# Reading an antibody interface with the p60 NlpC/P60 domain

The starting design is an antibody Fv that sits against surface loops of its target, the NlpC/P60 domain of probable endopeptidase p60 from Listeria grayi.

Starting design: VH: QVQLVQSGAEVKKPGSSVKVSCKASGYSLLGYYISWVRQAPGQGLEYLGIILIHRGTANYNEKFKGRVTITADKSTSTAYMELSSLRSEDTAVYYCARIGSDPDDDTYSITVWGQGTMVTVSS VL: DVVMTQSPLSLPVTLGQPASISCRSSQSLLDSDGNTLLYWFQQRPGQSPRRLIYKVSNRASGVPDRFSGSGSGTDFTLKISRVEAEDVGVYYCMQRLQGSITFGQGTKLEIK

Target: SASFSALYAEAKKHLGKPYTWGARGPSTFDCSGFTSYVFNQVGLSLSGNSATQYANSTKISESQAQPGDLVFFNYGSGIAHVGIYIGGGQMIDAQDNGVSIDNIHGNGWGQYLVGFGRV

Predicted complex (target, then binder):
């Protein structure tokens, strides 16, 4: 499979691109559109919304999470956000302010963290 | 059946604005997107925009850029659509509609519609 | 914008007979994930719309099996195998490629 280095290099190309519901890239993204696009660009298959990406991934504990795993969040009505874990408690994800790097345990994220998934 | 409840009918003068509310009956809209769609009398459906209740991020149909504002109050789990600079052609029923996952639909789609709010613009 | 064109716009049908509604998009509705983002909605008189079909051919929960969807590329069809009185209303196709939602003009189904 493609290394994390290639995945992250692809992901970083999109930093700052706007968030648009339903968008699958490359111009704008929603959360799952970003993860799907980045994975597909490096030859890894990933499709569906955030809930589907969670359901179809191998569940990984936080202590075993590695850069390149997906990280998932639930705001109260099921899985609603996904990002690409980059290690050190951080993810790269498409969110309110576009594609950005966010602290998965920070304010507005940590209380909604569900877990990690490996594709 | 899960329902979306909208605010009541409004009669407005040209040039004014209207704000329609949308709230779930008996459950929370946190984690769902709410879209807004209108229907002029005897006409088809027209998309206005969408918001994720929890995050407050809105996207708009470009046709309405600058006239429509979609917001949410996450403490009350309520979505709002405000249309400004009203014209007679804005007379329509305005619907909110929930976007959410279905166990079998991995692409998100409109699954639940509100009852509609008639907005009449007349002088 | 993706333009959605329905035909016919008015569809009088004899009770018990089949009905067929066409929807054409101005471009392919295939997204990068391999899904074709075409949906059908029914609006009965005086009611809000409800979802009938998602992703071209999948019936939504609670929709009778006399409704079916088909198509590919830019050409799509909604069929009702045997029209019942409760099927009176307006039928809309919708696309949502890249988050840009547009509807067809609607097809008004009436019992003649």
């Amino acid at each position: 499979s493609a290394s994390f280095s290639a995945l992250y290099a692809e992901a970083k190309k999109h930093l700052g691109k706007p968030y648009t519901w339903g968008a699958r890239g490359p111009s704008t993204f929603d959360c799952s559109g970003f993860t799907s696009y980045v994975f597909n660009q490096v030859g890894l298959s990933l499709s569906g919304n955030s809930a589907t990406q969670y359901a179809n991934s191998t569940k990984i504990s936080e202590s075993q999470a590695q850069p390149g795993d997906l990280v998932f969040f639930n705001y109260g009505s099921g899985i609603a956000h996904v990002g690409i874990y980059i290690g050190g408690g951080q993810m790269i994800d498409a969110q309110d302010n576009g594609v950005s790097i966010d602290n998965i345990h920070g304010n507005g994220w940590g209380q909604y963290l569900v877990g990690f998934g490996r594709v | 059946q899960v329902q979306l409840v909208q605010s009541g009918a409004e009669v407005k003068k040209p040039g004014s604005s209207v704000k329609v509310s949308c709230k779930a009956s008996g459950y929370s809209l946190l984690g769902y997107y709410i879209s807004w769609v209108r229907q002029a009398p005897g006409q088809g459906l027209e998309y206005l925009g969408i918001i994720l209740i929890h995050r407050g991020t809105a996207n708009y149909n470009e046709k309405f850029k600058g006239r429509v504002t979609i917001t949410a109050d996450k403490s009350t789990s309520t979505a709002y659509m405000e249309l400004s600079s009203l014209r007679s052609e804005d007379t329509a029923v305005y619907y909110c509609a929930r976007i959410g996952s279905d166990p079998d639909d991995d692409t998100y789609s409109i699954t639940v519609w509100g009852q509609g709010t008639m907005v009449t613009v007349s002088s | 914008d993706v333009v959605m064109t329905q035909s016919p716009l008015s569809l009088p049908v004899t009770l018990g007979q089949p009905a067929s509604i066409s929807c054409r998009s101005s471009q392919s509705l295939l997204d990068s994930d391999g899904n074709t983002l075409l949906y059908w909605f029914q609006q009965r008189p005086g009611q809000s719309p409800r979802r009938l079909i998602y992703k071209v051919s999948n019936r939504a929960s609670g929709v009778p099996d006399r409704f079916s969807g088909s198509g590919s590329g830019t050409d799509f069809t909604l069929k009702i195998s045997r029209v019942e009185a409760e099927d009176v209303g307006v039928y809309y196709c919708m696309q949502r490629l890249q988050g840009s939602i547009t509807f067809g003009q609607g097809t008004k189904l009436e019992i003649k």

All structures and binding effects here are computed, and would need experiments to confirm them. Numbering runs sequentially along each chain. Antibody residues are marked heavy or light; all others belong to the target.

Heavy Tyr33, Ile50, Ile99 and Tyr108 gather around target Trp21, joined by light Arg96 and Ile101. Heavy Arg55 forms a salt bridge with target Asp96, and light Asp33 forms another with target Arg24.

## Around target Tyr75, Trp21 and Arg24

Step 1. What happens with heavy p.His54Ala in CDR-H2 and heavy p.Ile99Asn in CDR-H3?

Prediction: The pair ranks higher and becomes the working design. Alanine keeps the histidine's contact with target Tyr75 but loses Tyr112, while the polar asparagine only grazes Trp21, where isoleucine packed. These reduced contacts do not explain the gain.

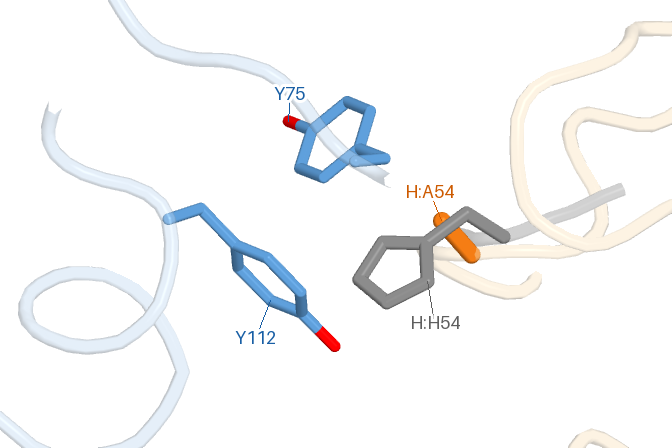
Heavy p.His54Ala is shown near target Tyr75 and Tyr112, with the old side chain gray, the new one orange and target residues blue. Throughout, dashed lines are the polar contacts of just the one model drawn; some don't hold up in repeat predictions, and the text doesn't count them.

Step 2. How do heavy p.Arg55Phe in CDR-H2, heavy p.Asn99Ile and light p.Gln98Glu in CDR-L3 fare?

Prediction: They are expected to hurt and are dropped. Heavy Arg55 lies against target Tyr75 and Trp109, pairs with Asp96 and hydrogen-bonds to the Gly108 backbone. Phenylalanine packs widely but can make neither polar link, a plausible cost. Isoleucine regains Trp21, and glutamate keeps the backbone bond to Arg24 but not Gly25.

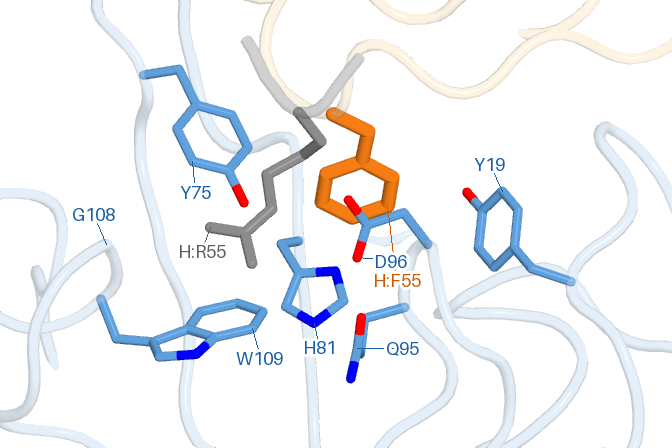
Heavy p.Arg55Phe appears among target Tyr75, Asp96, Gly108 and Trp109.

Step 3. What follows from light p.Ser32Trp in CDR-L1 and light p.Arg96Val in CDR-L3?

Prediction: The effect is about neutral, so the working design stands. Where serine only brushed target Arg24, tryptophan bonds to its backbone and rests against Arg24, Ser36, Tyr37 and Asn40. Valine, like the arginine it replaces, scarcely reaches Trp21. Heavy Asn59 loses its bond to target Tyr19, which may offset the added packing.

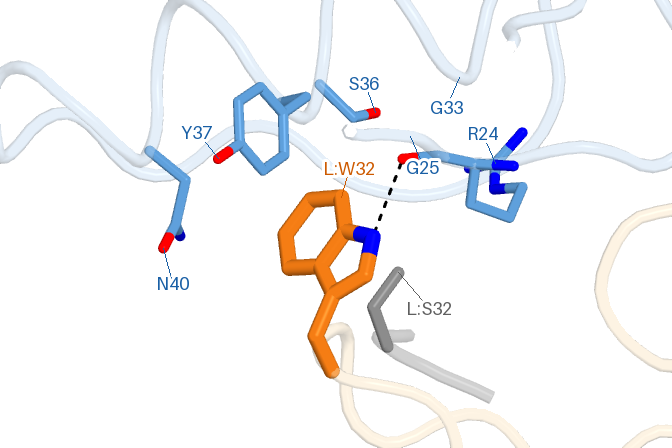
Light p.Ser32Trp is drawn with target Arg24, Ser36, Tyr37 and Asn40.

## The heavy-chain periphery

Step 4. What do heavy p.Ser28Thr in CDR-H1 and heavy p.Pro103Glu in CDR-H3 do?

Prediction: The ranking is essentially unchanged, and neither is kept. This fits the structure, since neither position holds a lasting target contact before or after.

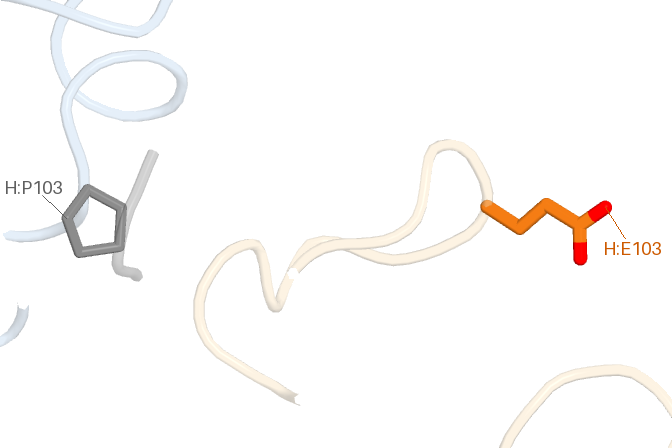
Heavy p.Pro103Glu is shown with the old binder laid onto the new pose and no target residue close enough to draw.

Step 5. What about heavy p.Ala58Ile in CDR-H2, with heavy p.Ser101Asn and p.Pro103Glu in CDR-H3?

Prediction: The predicted effect is positive, and all three enter the working design. None of the new side chains contacts the target steadily, and the serine's faint touch on Ser77 disappears. An influence on loop shape is conceivable, but the contacts offer no explanation.

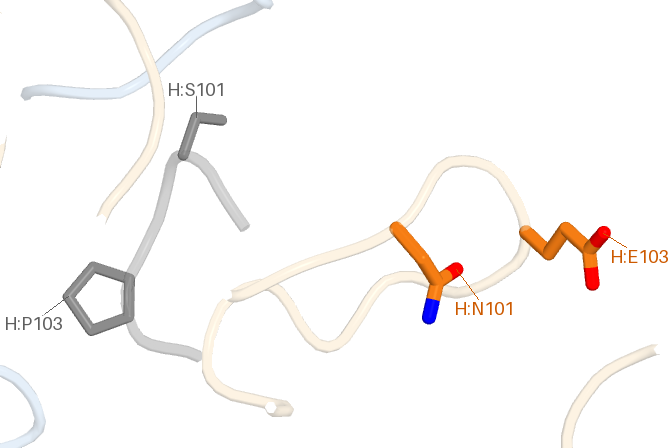
Heavy p.Ser101Asn and p.Pro103Glu appear with the old binder overlaid on the new pose and no target residue in drawing range.

## The surfaces at target Tyr75, Trp21 and Asn49

Step 6. Where does the design rank with heavy p.Ala54His, p.Arg55Trp and, in CDR-H3, p.Thr107Gly?

Prediction: It ranks lower and is set aside. Histidine recovers target Tyr112. Tryptophan still lies against Tyr75 and Trp109, but the links to Asp96 and Gly108 vanish. Glycine gives up the threonine's hydrogen bond to Asn49. The polar losses may outweigh the new contacts.

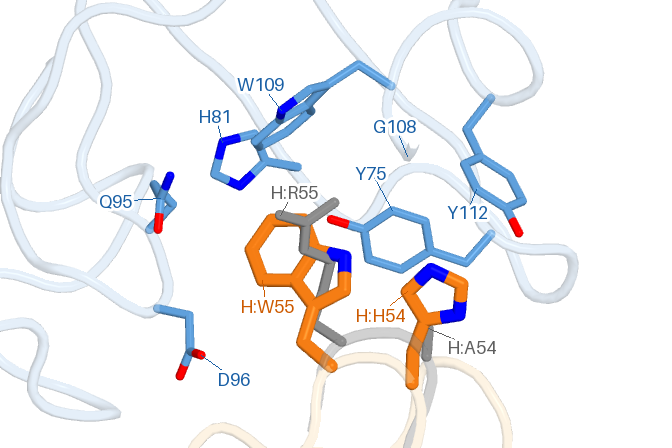
Heavy p.Arg55Trp and p.Ala54His are shown with target Tyr75, Asp96, Trp109 and Tyr112.

Step 7. What comes of heavy p.Asn99Val with light p.Gln98Asp?

Prediction: They are expected to help slightly, and both carry forward. Valine's small nonpolar side chain settles against the ring of target Trp21, which asparagine hardly reached. Aspartate retains the backbone bond to Arg24 and loses the one to Gly25. The packing looks suitable, but step 1 improved while giving it up, so the cause remains uncertain.

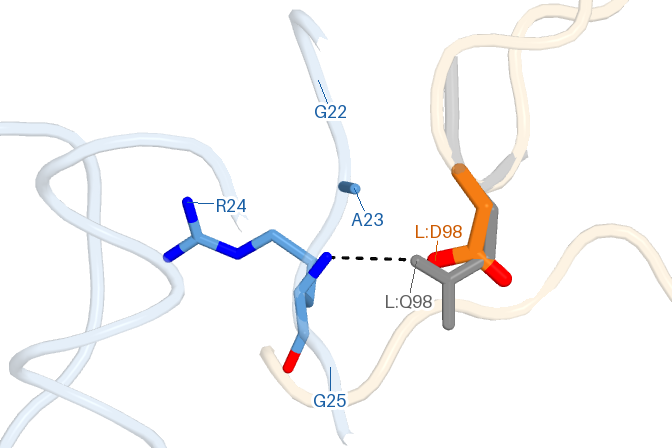
Light p.Gln98Asp is drawn beside target Gly22, Ala23, Arg24 and Gly25.

Step 8. How does the design respond to heavy p.Ile50Met in CDR-H2 and heavy p.Thr107His?

Prediction: The predicted effect is negative, and neither stays. Methionine meets target Trp21 as isoleucine did, while histidine leans on Asn49 without the threonine's hydrogen bond. Bonds from heavy Thr57 to target Asp96 and from heavy Asn59 to target Tyr19 also disappear, suggesting a disturbance along CDR-H2.

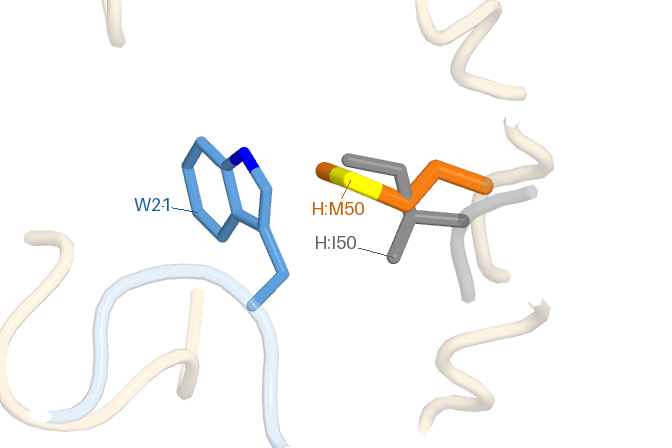
Heavy p.Ile50Met is shown next to target Trp21.

## The region of target Asp96 and Tyr19

Step 9. What is the effect of heavy p.Leu52Phe and p.Arg55Phe, both in CDR-H2?

Prediction: The pair ranks far lower and is discarded. Heavy Phe52 keeps the leucine's contact with target Tyr75 and adds Ala80. However, Asp96 loses both its salt bridge and its hydrogen bond from heavy Thr57. Nonpolar rings probably compensate poorly for depriving a carboxylate of its partners.

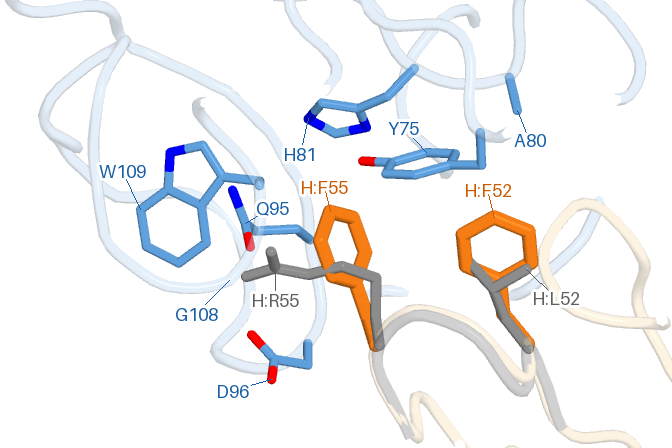
Heavy p.Arg55Phe and p.Leu52Phe appear with target Tyr75, Ala80, Asp96 and Trp109.

Step 10. What if heavy p.Arg55Phe comes with light p.Asp98His?

Prediction: This is expected to hurt greatly, so the working design stays. The replaced residues made polar links to separate patches, target Asp96 and Gly108 in one and the Arg24 backbone in the other. The variant cannot be placed reliably, leaving its contacts unknown.

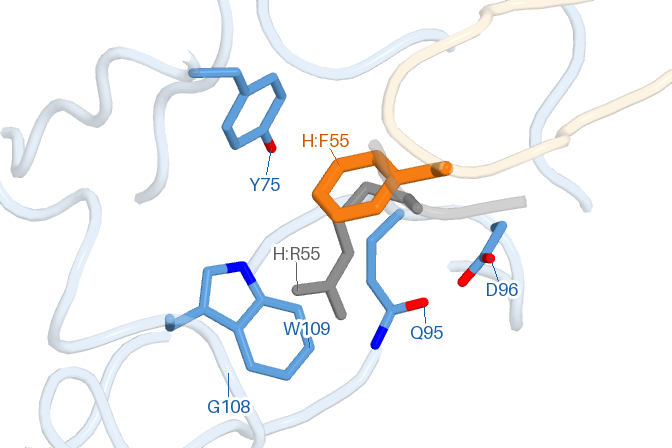
Heavy p.Arg55Phe is drawn with target Tyr75, Gln95, Asp96, Gly108 and Trp109.

Step 11. How do heavy p.Tyr33Leu in CDR-H1 and heavy p.Thr57Lys in CDR-H2 fare?

Prediction: Their predicted effect is strongly negative, and both are dropped. In the working design, the tyrosine hydrogen-bonds to target Tyr19 and lies against Trp21, while the threonine touches Tyr19 and bonds to Asp96. Both hydroxyl groups are removed, and no dependable pose emerges to show what takes their place.

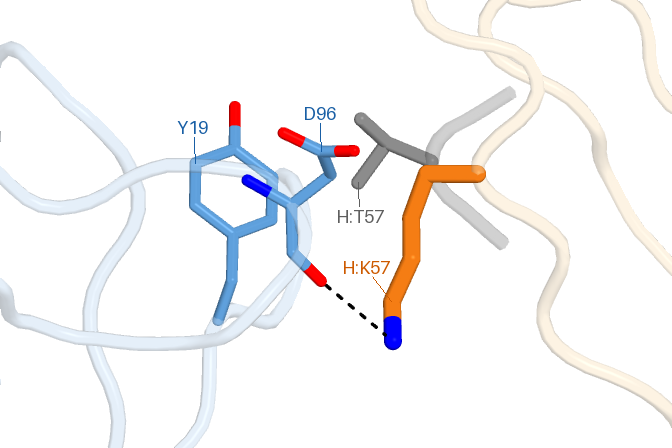
Heavy p.Thr57Lys is shown with target Tyr19 and Asp96.

Step 12. What results from heavy p.Ile53Pro in CDR-H2, together with heavy p.Arg55Phe and p.Thr107Gly?

Prediction: The design ranks much lower and is not kept. Phenylalanine preserves packing with target Tyr75 and Trp109 but forfeits the arginine's polar links, and glycine loses the bond to Asn49. Heavy position 53 has no stable target contact either way, though proline might constrain the loop.

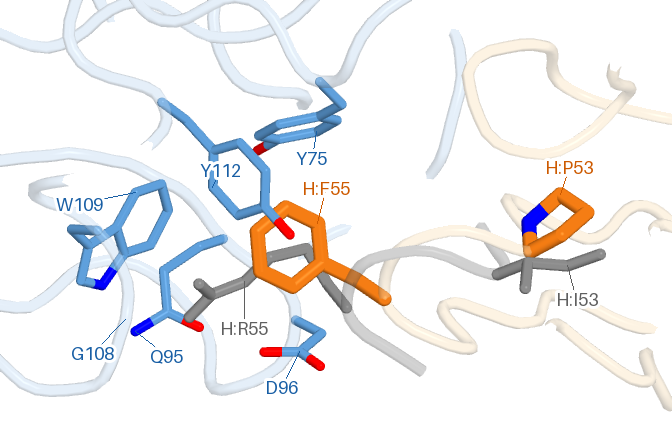
Heavy p.Arg55Phe and p.Ile53Pro appear with target Tyr75, Asp96, Trp109 and Tyr112.

Step 13. What happens when heavy p.Tyr33Phe accompanies heavy p.Thr57Lys?

Prediction: A large negative effect is expected, and the working design is retained. Phenylalanine still meets target Trp21 but lacks the hydroxyl that bonded to Tyr19. Lysine bonds to His81 instead of Asp96 and, despite its charge, forms no salt bridge there. Either lost bond could contribute.

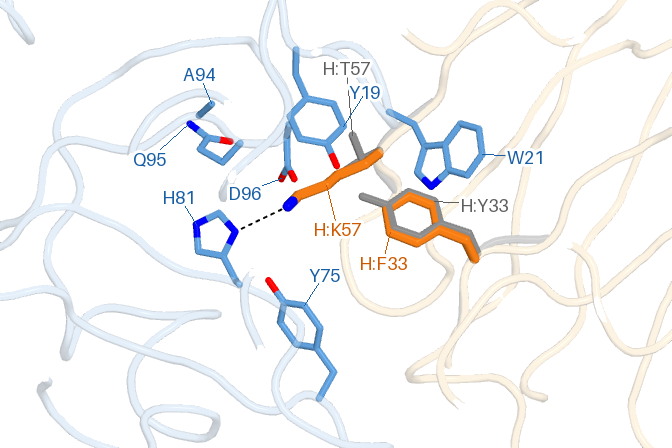
Heavy p.Thr57Lys and p.Tyr33Phe are drawn with target Tyr19, Trp21, His81 and Asp96.

Step 14. Where do heavy p.Tyr33Ile and p.Arg55Phe leave the design?

Prediction: It ranks far lower, and neither substitution is adopted. Nonpolar side chains replace the polar partners of target Tyr19, Asp96 and Gly108. That is a plausible cause, but the pose is too uncertain to read new contacts.

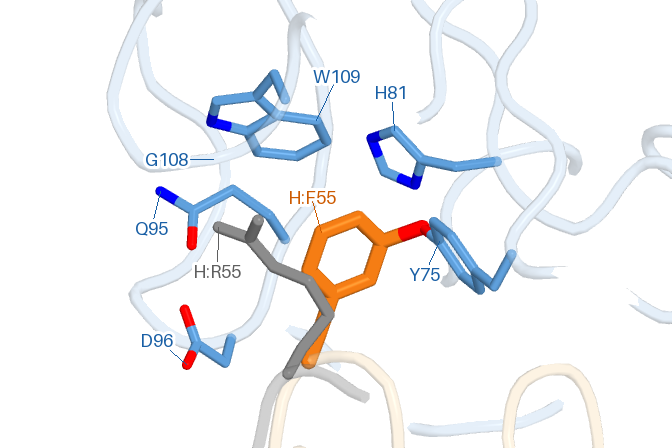
Heavy p.Arg55Phe is shown among target Tyr75, His81, Asp96 and Trp109.

## The whole interface

The best design is the one from step 7, predicted to rank far above the start, with a confidently modelled interface. It carries heavy p.His54Ala, p.Ala58Ile, p.Ile99Val, p.Ser101Asn and p.Pro103Glu, plus light p.Gln98Asp.

Final design: VH: QVQLVQSGAEVKKPGSSVKVSCKASGYSLLGYYISWVRQAPGQGLEYLGIILIARGTINYNEKFKGRVTITADKSTSTAYMELSSLRSEDTAVYYCARVGNDEDDDTYSITVWGQGTMVTVSS VL: DVVMTQSPLSLPVTLGQPASISCRSSQSLLDSDGNTLLYWFQQRPGQSPRRLIYKVSNRASGVPDRFSGSGSGTDFTLKISRVEAEDVGVYYCMQRLDGSITFGQGTKLEIK

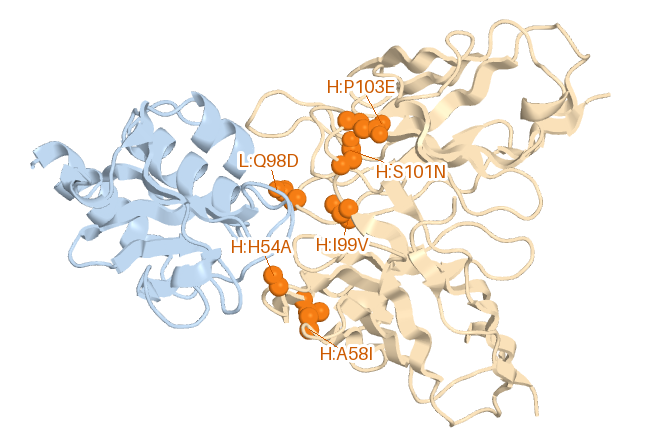
The final complex shows the target in pale blue and the binder in pale orange, with side chains that differ from the start as orange spheres.

The predictions favor polar partners for target Asp96: arginine at heavy 55, supplying both charge and packing, and threonine at heavy 57. They also favor tyrosine at heavy 33, bridging target Tyr19 and Trp21. Heavy Ile50, Val99 and Tyr108 and light Ile101 give target Trp21 nonpolar surfaces to rest on, while heavy Leu52 and the small heavy Ala54 meet target Tyr75. Heavy Thr107 bonds to target Asn49, and light Asp33 and Asp98 engage target Arg24.

The predictions argue against aromatic replacements for heavy Arg55, removing the hydroxyl of heavy Tyr33, and lysine at heavy 57, although each was tried only alongside other substitutions. Overall, they favor preserving the bonds to target Asp96 and Tyr19 over trading them for extra packing.